Client: The target is dystrophin from Sternorrhyncha, possibly just one domain of it: MLSDSQRYDSKRQEVEAWLNRMETRLDRMPPVGHTADSFHAEVHQYKSNIDILSKLTQQLVAVYQQDDTSRVKKTTEQINMRYNNLNSRYAVVPFTYPESEIHKNSKCL

My starting design is a 65-residue minibinder: SRAEIEFALKISKYKANFLEDGISNSENLIKLVPKSKEVKAQYADLKKLYKAVKAAIKALEKALS

Here is the predicted structure of the unmutated complex.
Amino acid sequence: MLSDSQRYDSKRQEVEAWLNRMETRLDRMPPVGHTADSFHAEVHQYKSNIDILSKLTQQLVAVYQQDDTSRVKKTTEQINMRYNNLNSRYAVVPFTYPESEIHKNSKCL
Amino acid sequence: SRAEIEFALKISKYKANFLEDGISNSENLIKLVPKSKEVKAQYADLKKLYKAVKAAIKALEKALS
Repeated sequence: MLSDSQRYDSKRQEVEAWLNRMETRLDRMPPVGHTADSFHAEVHQYKSNIDILSKLTQQLVAVYQQDDTSRVKKTTEQINMRYNNLNSRYAVVPFTYPESEIHKNSKCL
Repeated sequence: SRAEIEFALKISKYKANFLEDGISNSENLIKLVPKSKEVKAQYADLKKLYKAVKAAIKALEKALS
């Protein structure tokens, strides 16, 4: 049976590998469509693994001194921020079509 | 066209769902690291972007009505 520290490090490595793959995939993502649907579904489904890592972090923090766990907390913070950035990067592309802009190119002379 | 508006609406709702996941995760992250200015700044940015996406959805829905 793995210790909580060993379980944390194993899950951390798994999550970081997944983040690396998804960040690369997002960098190479084609225009919105079928690929965007599968990307979103995978990111959404993966949240449970992020939650597991955060729970392992809380368990370690509850048992050990703050000085002993500060690096674990910082690493988990950075991983969570990378996950959040996946969610926001897709949404950065402007797509709003105000009524006036929607009609501009349909105007006939 | 109506088809262009319907497509933009589908995309916008998709982006909103992405941001909902990020905001939810960021709220939990604030509890884990309440002193982190970086986490709070990211949370604020996510909420701002979400507000803009929700406003765009509202405008597109009005255009279809």

Where does it sit?

Consultant: Along a mostly helical face of the target. The binder's first helix runs past target Asp37, His40, His44 and Tyr90, near a loop carrying Phe95 and Tyr97. Its second helix meets target Met81, Asn84 and Val92. All the structures and binding changes here come from a computational model, not from measurement.

Client: Is the variant with Ile5Leu and Ser12Phe a gain, a loss or neutral for binding?

Consultant: Neutral, by prediction, so the starting design remains the current lead. Position 5 has no steady contact either way. Phe12 reaches target Phe95, which serine does not, but binder Lys15 loses its packing on Phe95 and Tyr90, perhaps cancelling the benefit.

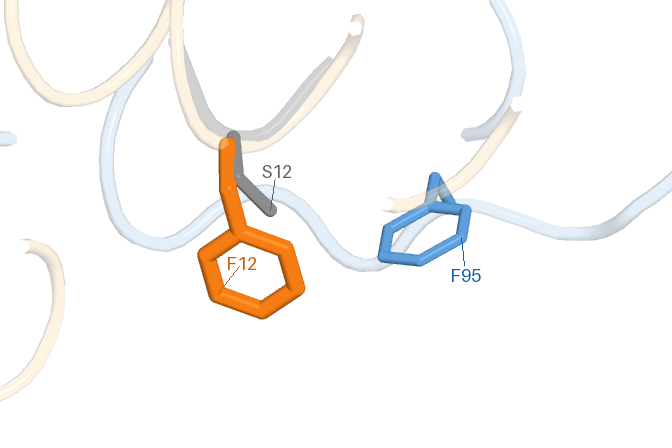
Ser12Phe beside target Phe95, with the old side chain gray, the new one orange and target residues blue. In every panel, a dashed line is a polar contact in that particular model; only those that persist from model to model count as bonds in the text.

Client: How do you rate Ile11Met with Gly22Ser?

Consultant: Most likely beneficial, in the model, and this becomes the current lead. Flexible Met11 reaches target Phe95, where isoleucine has no steady contact. Gly22 only grazes target Asn84 and Asn87, while serine packs against the first and hydrogen-bonds to the second. Binder Lys10 also gains a salt bridge to target Asp37. Either change could be responsible.

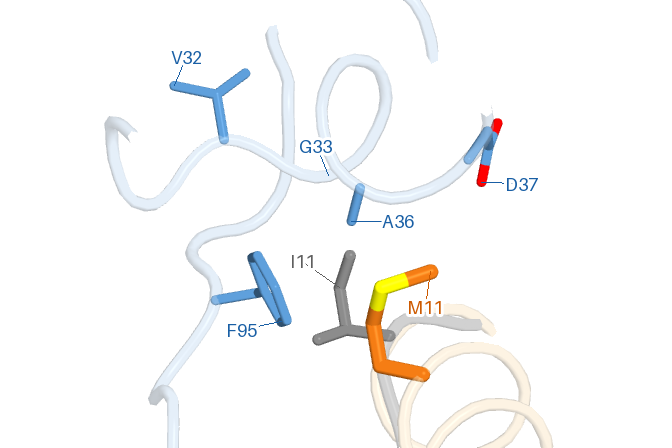
Ile11Met with target Gly33, Ala36, Asp37 and Phe95.

Client: What do Ala3Ser and Leu19Met do to affinity?

Consultant: They are predicted to lower it. Ser3 loses alanine's packing on target Tyr97 and Asn105, and Met19 keeps target Ala91 but not Ser88. The binder shifts, and its Phe7 leaves target Phe95 and Pro98, suggesting a looser hold on the loop.

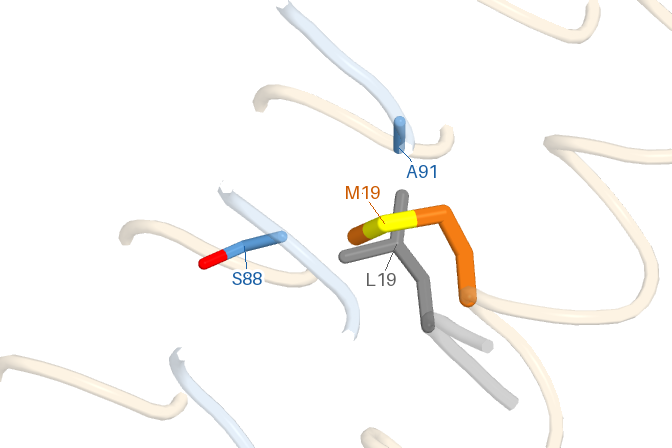
Leu19Met with target Ser88 and Ala91.

Client: How would you label Leu29Ala with Leu49Asn?

Consultant: A large predicted loss. Ala29 still touches target Asn80 but no longer Glu77. Leu49, in the second helix, covers target Ser88, Ala91 and Val92, a largely nonpolar patch where polar asparagine finds no steady contact. The binder moves too, plausibly because both leucines help seat it.

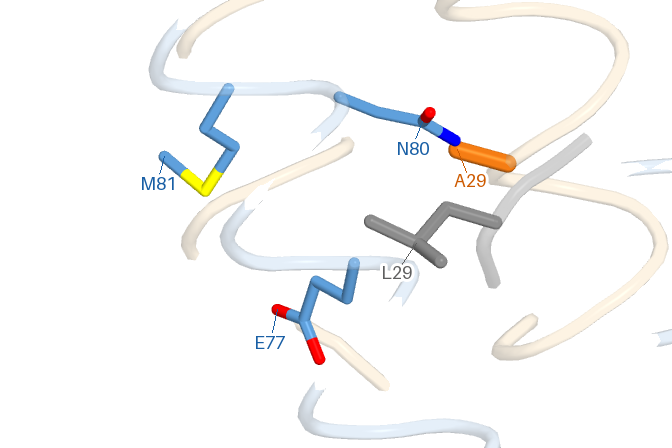
Leu29Ala with target Glu77, Asn80 and Met81.

Client: Your rating for Glu4His with Gln42Asn?

Consultant: Probably harmful, going by the model. Either residue at position 4 packs on target Tyr97. Gln42 hydrogen-bonds to both target Asn84 and the backbone of Met81. Asparagine, one carbon shorter, keeps only the Asn84 bond, so reach may matter.

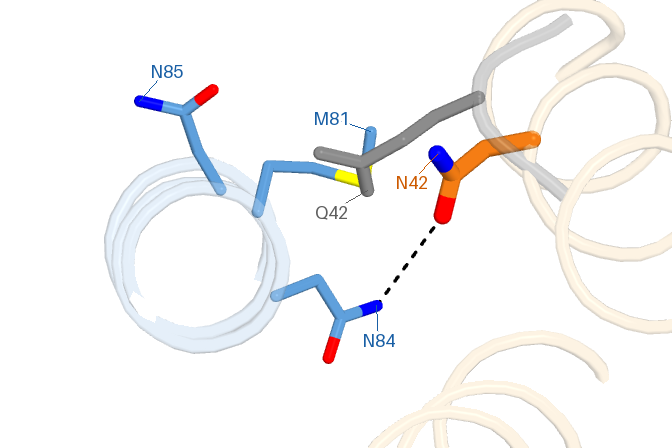
Gln42Asn with target Met81, Asn84 and Asn85.

Client: What happens to affinity with Asn17Arg and Glu38Ala?

Consultant: The predicted affinity falls. Asn17 hydrogen-bonds to target His40 and His44, whereas long, positive arginine merely brushes His40. Ala38 removes a like charge near target Glu77 and still touches Met81, so the missing histidine bonds look the likelier cause.

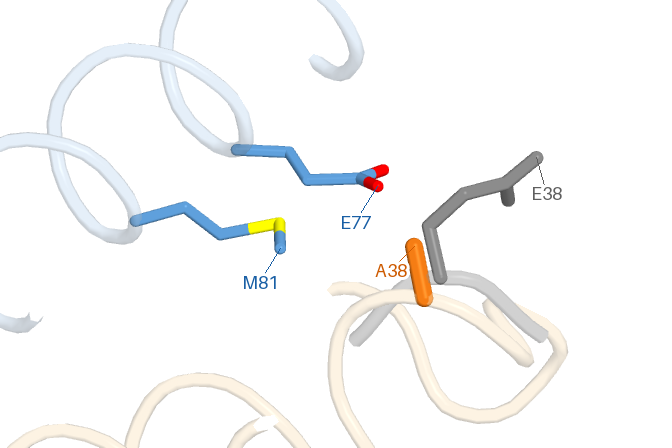
Glu38Ala with target Glu77 and Met81.

Client: Gain, loss or neutral for Lys15Tyr with Gln42His?

Consultant: A large computed loss. Lys15 lies against target Tyr90, Ala91 and Phe95 and hydrogen-bonds to the backbone of Ala91 and Val93. Tyrosine retains only packing on Ala91. His42 loses the bond to the target's Met81 backbone, and the binder shifts, taking its Phe7 off the loop.

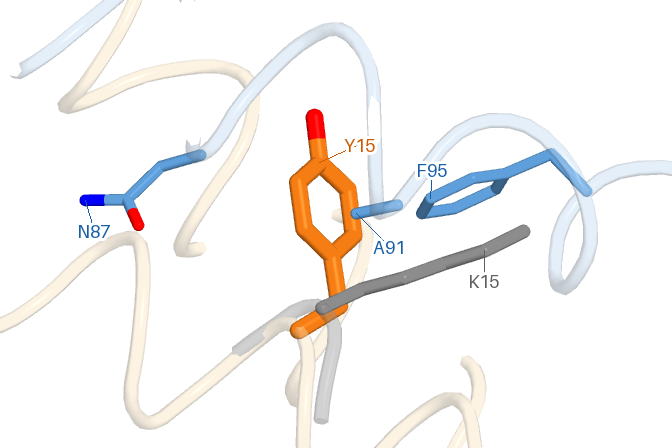
Lys15Tyr with target Asn87, Ala91 and Phe95, the old binder laid onto the new pose.

Client: How do Ala8Gln and Asn17Glu rate?

Consultant: Most likely beneficial, the model says, and this is now the current lead. Ala8 has no steady contact, but the longer glutamine hydrogen-bonds to the backbone of target Phe95. Glu17 keeps the bonds to target His40 and His44 and adds packing on His44. A carboxylate suits histidine donors, though the two changes can't be credited separately.

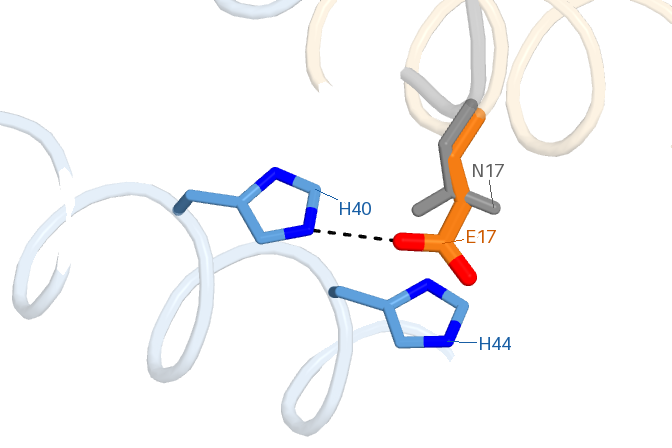
Asn17Glu with target His40 and His44.

Client: What do Tyr14Pro and Leu32Tyr do to affinity?

Consultant: They lower it, as modelled. Tyr14 hydrogen-bonds to target Asp37 and packs on Asp37, His40 and Tyr90. Proline keeps only His40 and may distort the helix, and binder Lys10 loses its salt bridge. Tyr32 simply trades leucine's contact with target Thr57 for Gln58.

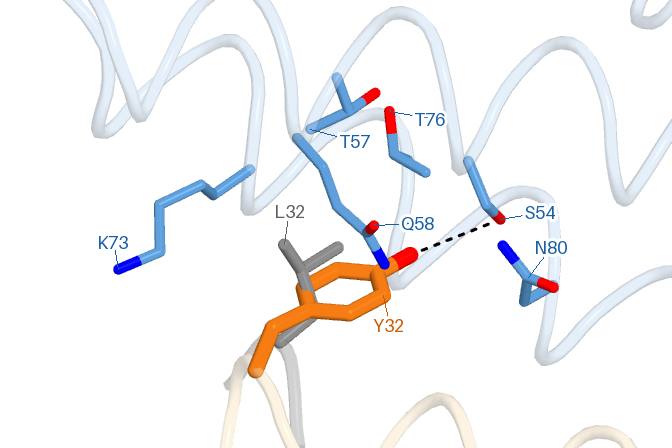
Leu32Tyr with target Thr57, Gln58, Lys73 and Thr76.

Client: Which label fits Ala3Lys with Glu4Ala?

Consultant: Neutral in the predictions, so the current lead stays. Both positions, at the start of the first helix, pack on target Tyr97 before and after. That contact apparently needs no particular charge.

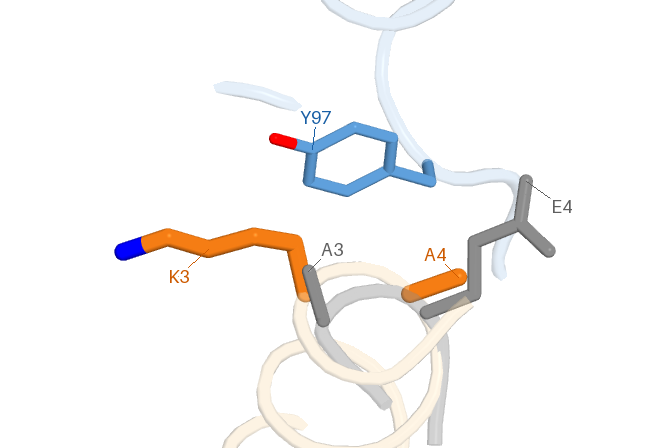
Glu4Ala and Ala3Lys beside target Tyr97.

Client: How do you rate Ser22Phe with Gln42Glu?

Consultant: Most likely very harmful, by prediction. No reliable bound arrangement emerges, so there are no new contacts to read. Phenylalanine is bulky and cannot make serine's hydrogen bonds to target Asn84 and Asn87. Glutamate lacks the donor glutamine offers the target's Met81 backbone. Either could be the cause.

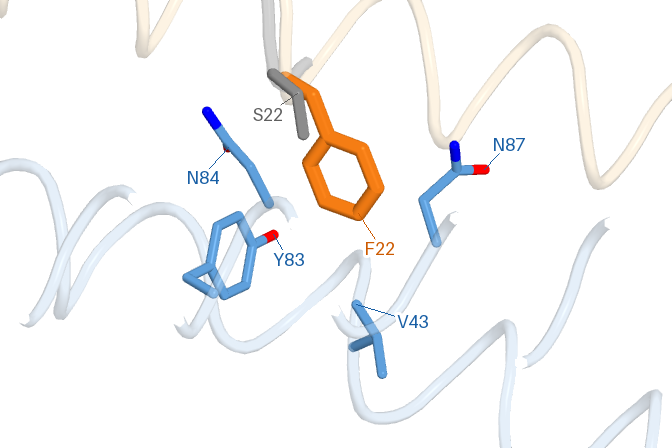
Ser22Phe with target Val43, Tyr83, Asn84 and Asn87.

Client: How does affinity respond to Glu17Pro and Ser24Met?

Consultant: It is expected to drop sharply. Pro17 gives up glutamate's bonds to target His40 and His44, and lacks the backbone NH that a helix uses. Nearby, binder Lys10 and Phe18 lose target Asp37 and Val43, respectively, consistent with a disturbed helix. Ser24 hardly touches target Lys47, and methionine finds no steady partner.

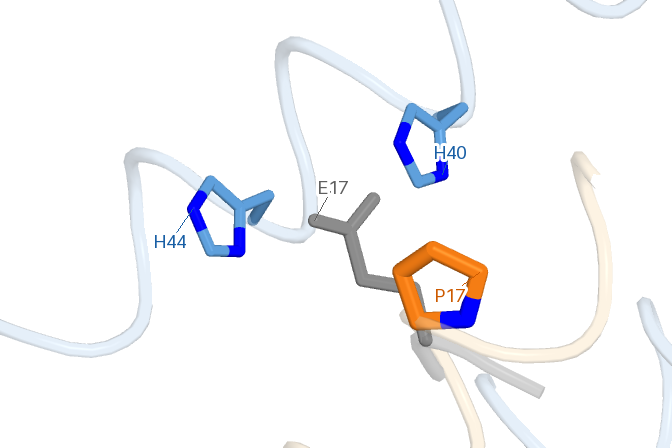
Glu17Pro with target His40 and His44.

Client: Is Lys15Trp with Glu38Ile a gain, a loss or neutral?

Consultant: A large predicted loss. Tryptophan keeps lysine's packing partners and adds target His40, but like tyrosine it loses the backbone bonds to target Ala91 and Val93. Binder residues 3, 4 and 7 also lose loop contacts. Ile38 still packs on target Met81, and removing the charge again fails to rescue the variant.

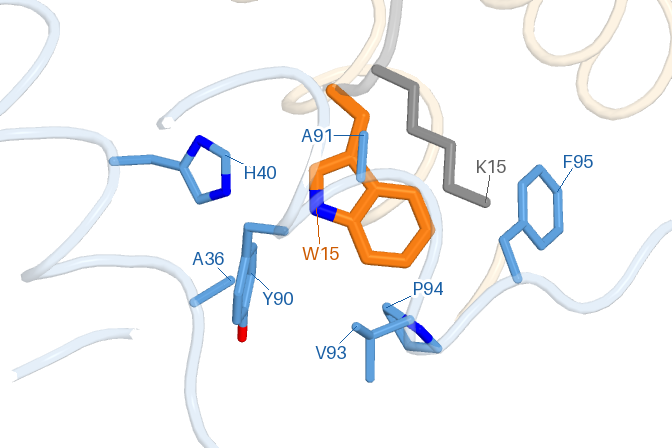
Lys15Trp with target His40, Tyr90, Ala91, Val93 and Phe95.

Client: And your rating of Phe18Trp with Leu29Pro?

Consultant: Very harmful, most likely, according to the model. Phe18 nestles among target Phe39, His40, Val43, His44, Asn87 and Tyr90. The larger tryptophan loses Val43, His44 and a hydrogen bond from its own backbone to Asn87, suggesting a poorer fit. Pro29, like alanine, loses target Glu77, and it may also bend the helix.

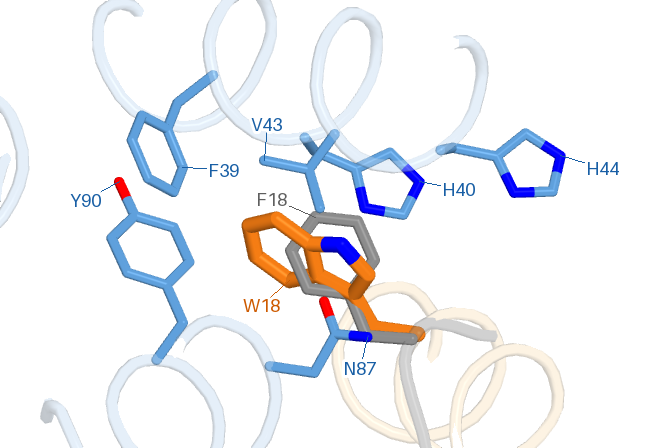
Phe18Trp with target Phe39, His40, Val43, His44, Asn87 and Tyr90.

Client: What do Phe7Ile and Gln42Met do to affinity?

Consultant: They cut the predicted affinity steeply. Phe7's broad ring touches target Gly33 and the loop from Phe95 to Pro98. Isoleucine holds none of these, and binder Gln8 loses its bond to the loop. Met42 packs on target Met81 and Asn84 as glutamine does, but makes neither hydrogen bond.

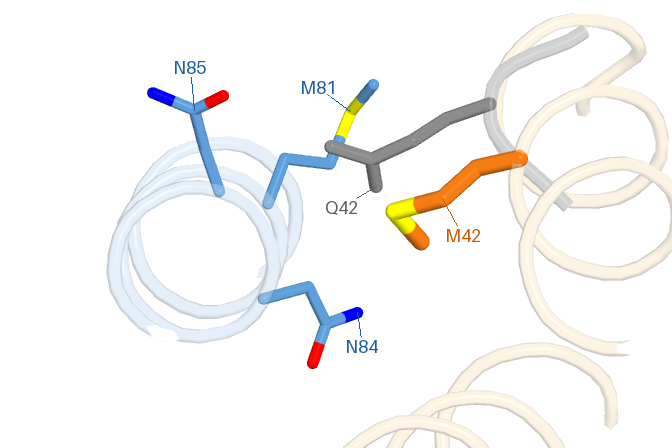
Gln42Met with target Met81, Asn84 and Asn85.

Client: How would you label Lys10Gly with Leu49Tyr?

Consultant: A large loss, as computed. Gly10 removes the salt bridge to target Asp37, and glycine tends to destabilize helices. Tyr49 keeps target Val92 but loses Ser88 and Ala91, so a bigger side chain covers less of that patch. Several loop contacts go as well.

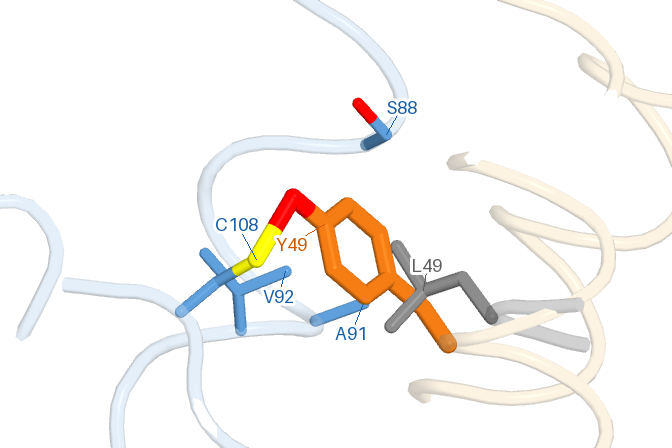
Leu49Tyr with target Ser88, Ala91 and Val92.

Client: Which design comes out best overall?

Consultant: The one carrying Ile11Met, Gly22Ser, Ala8Gln and Asn17Glu. It is predicted to bind far better than the start, with a confidently modelled interface: SRAEIEFQLKMSKYKAEFLEDSISNSENLIKLVPKSKEVKAQYADLKKLYKAVKAAIKALEKALS

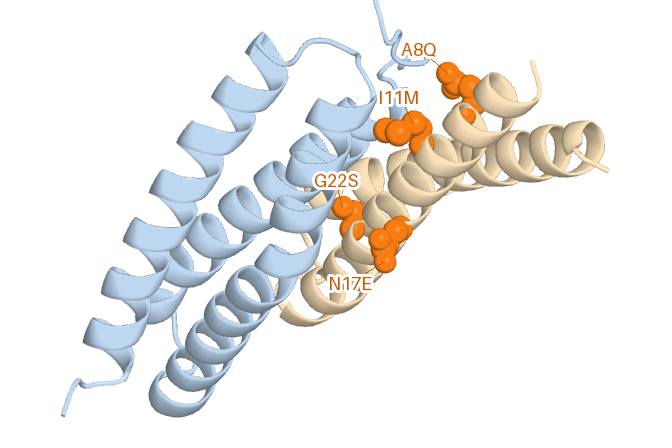
The whole final complex, with the target pale blue, the binder pale orange and side chains that differ from the start as orange spheres.

Client: So what does this target want from a binder?

Consultant: The changes come in pairs, so single-position preferences are inferences. The predictions favor a long first helix that grips the target's Phe95 loop with aromatic Phe7, flexible Met11 and hydrogen-bonding Gln8. In the middle, they favor Lys10 and Tyr14 against target Asp37, Lys15 bonding to the target backbone, an acceptor such as Glu17 facing the histidines, and Phe18 filling the pocket beside them.

Further along, they favor small, polar Ser22 at target Asn84 and Asn87, Gln42 with the reach and donor for the target's Met81 backbone, and leucines at 29 and 49 for packing. Binder positions 3 and 4 tolerate some changes of charge.

They disfavor proline or glycine in place of contacting helix residues, bulkier rings at 15, 18, 22 or 49, and trading a hydrogen bond for packing alone.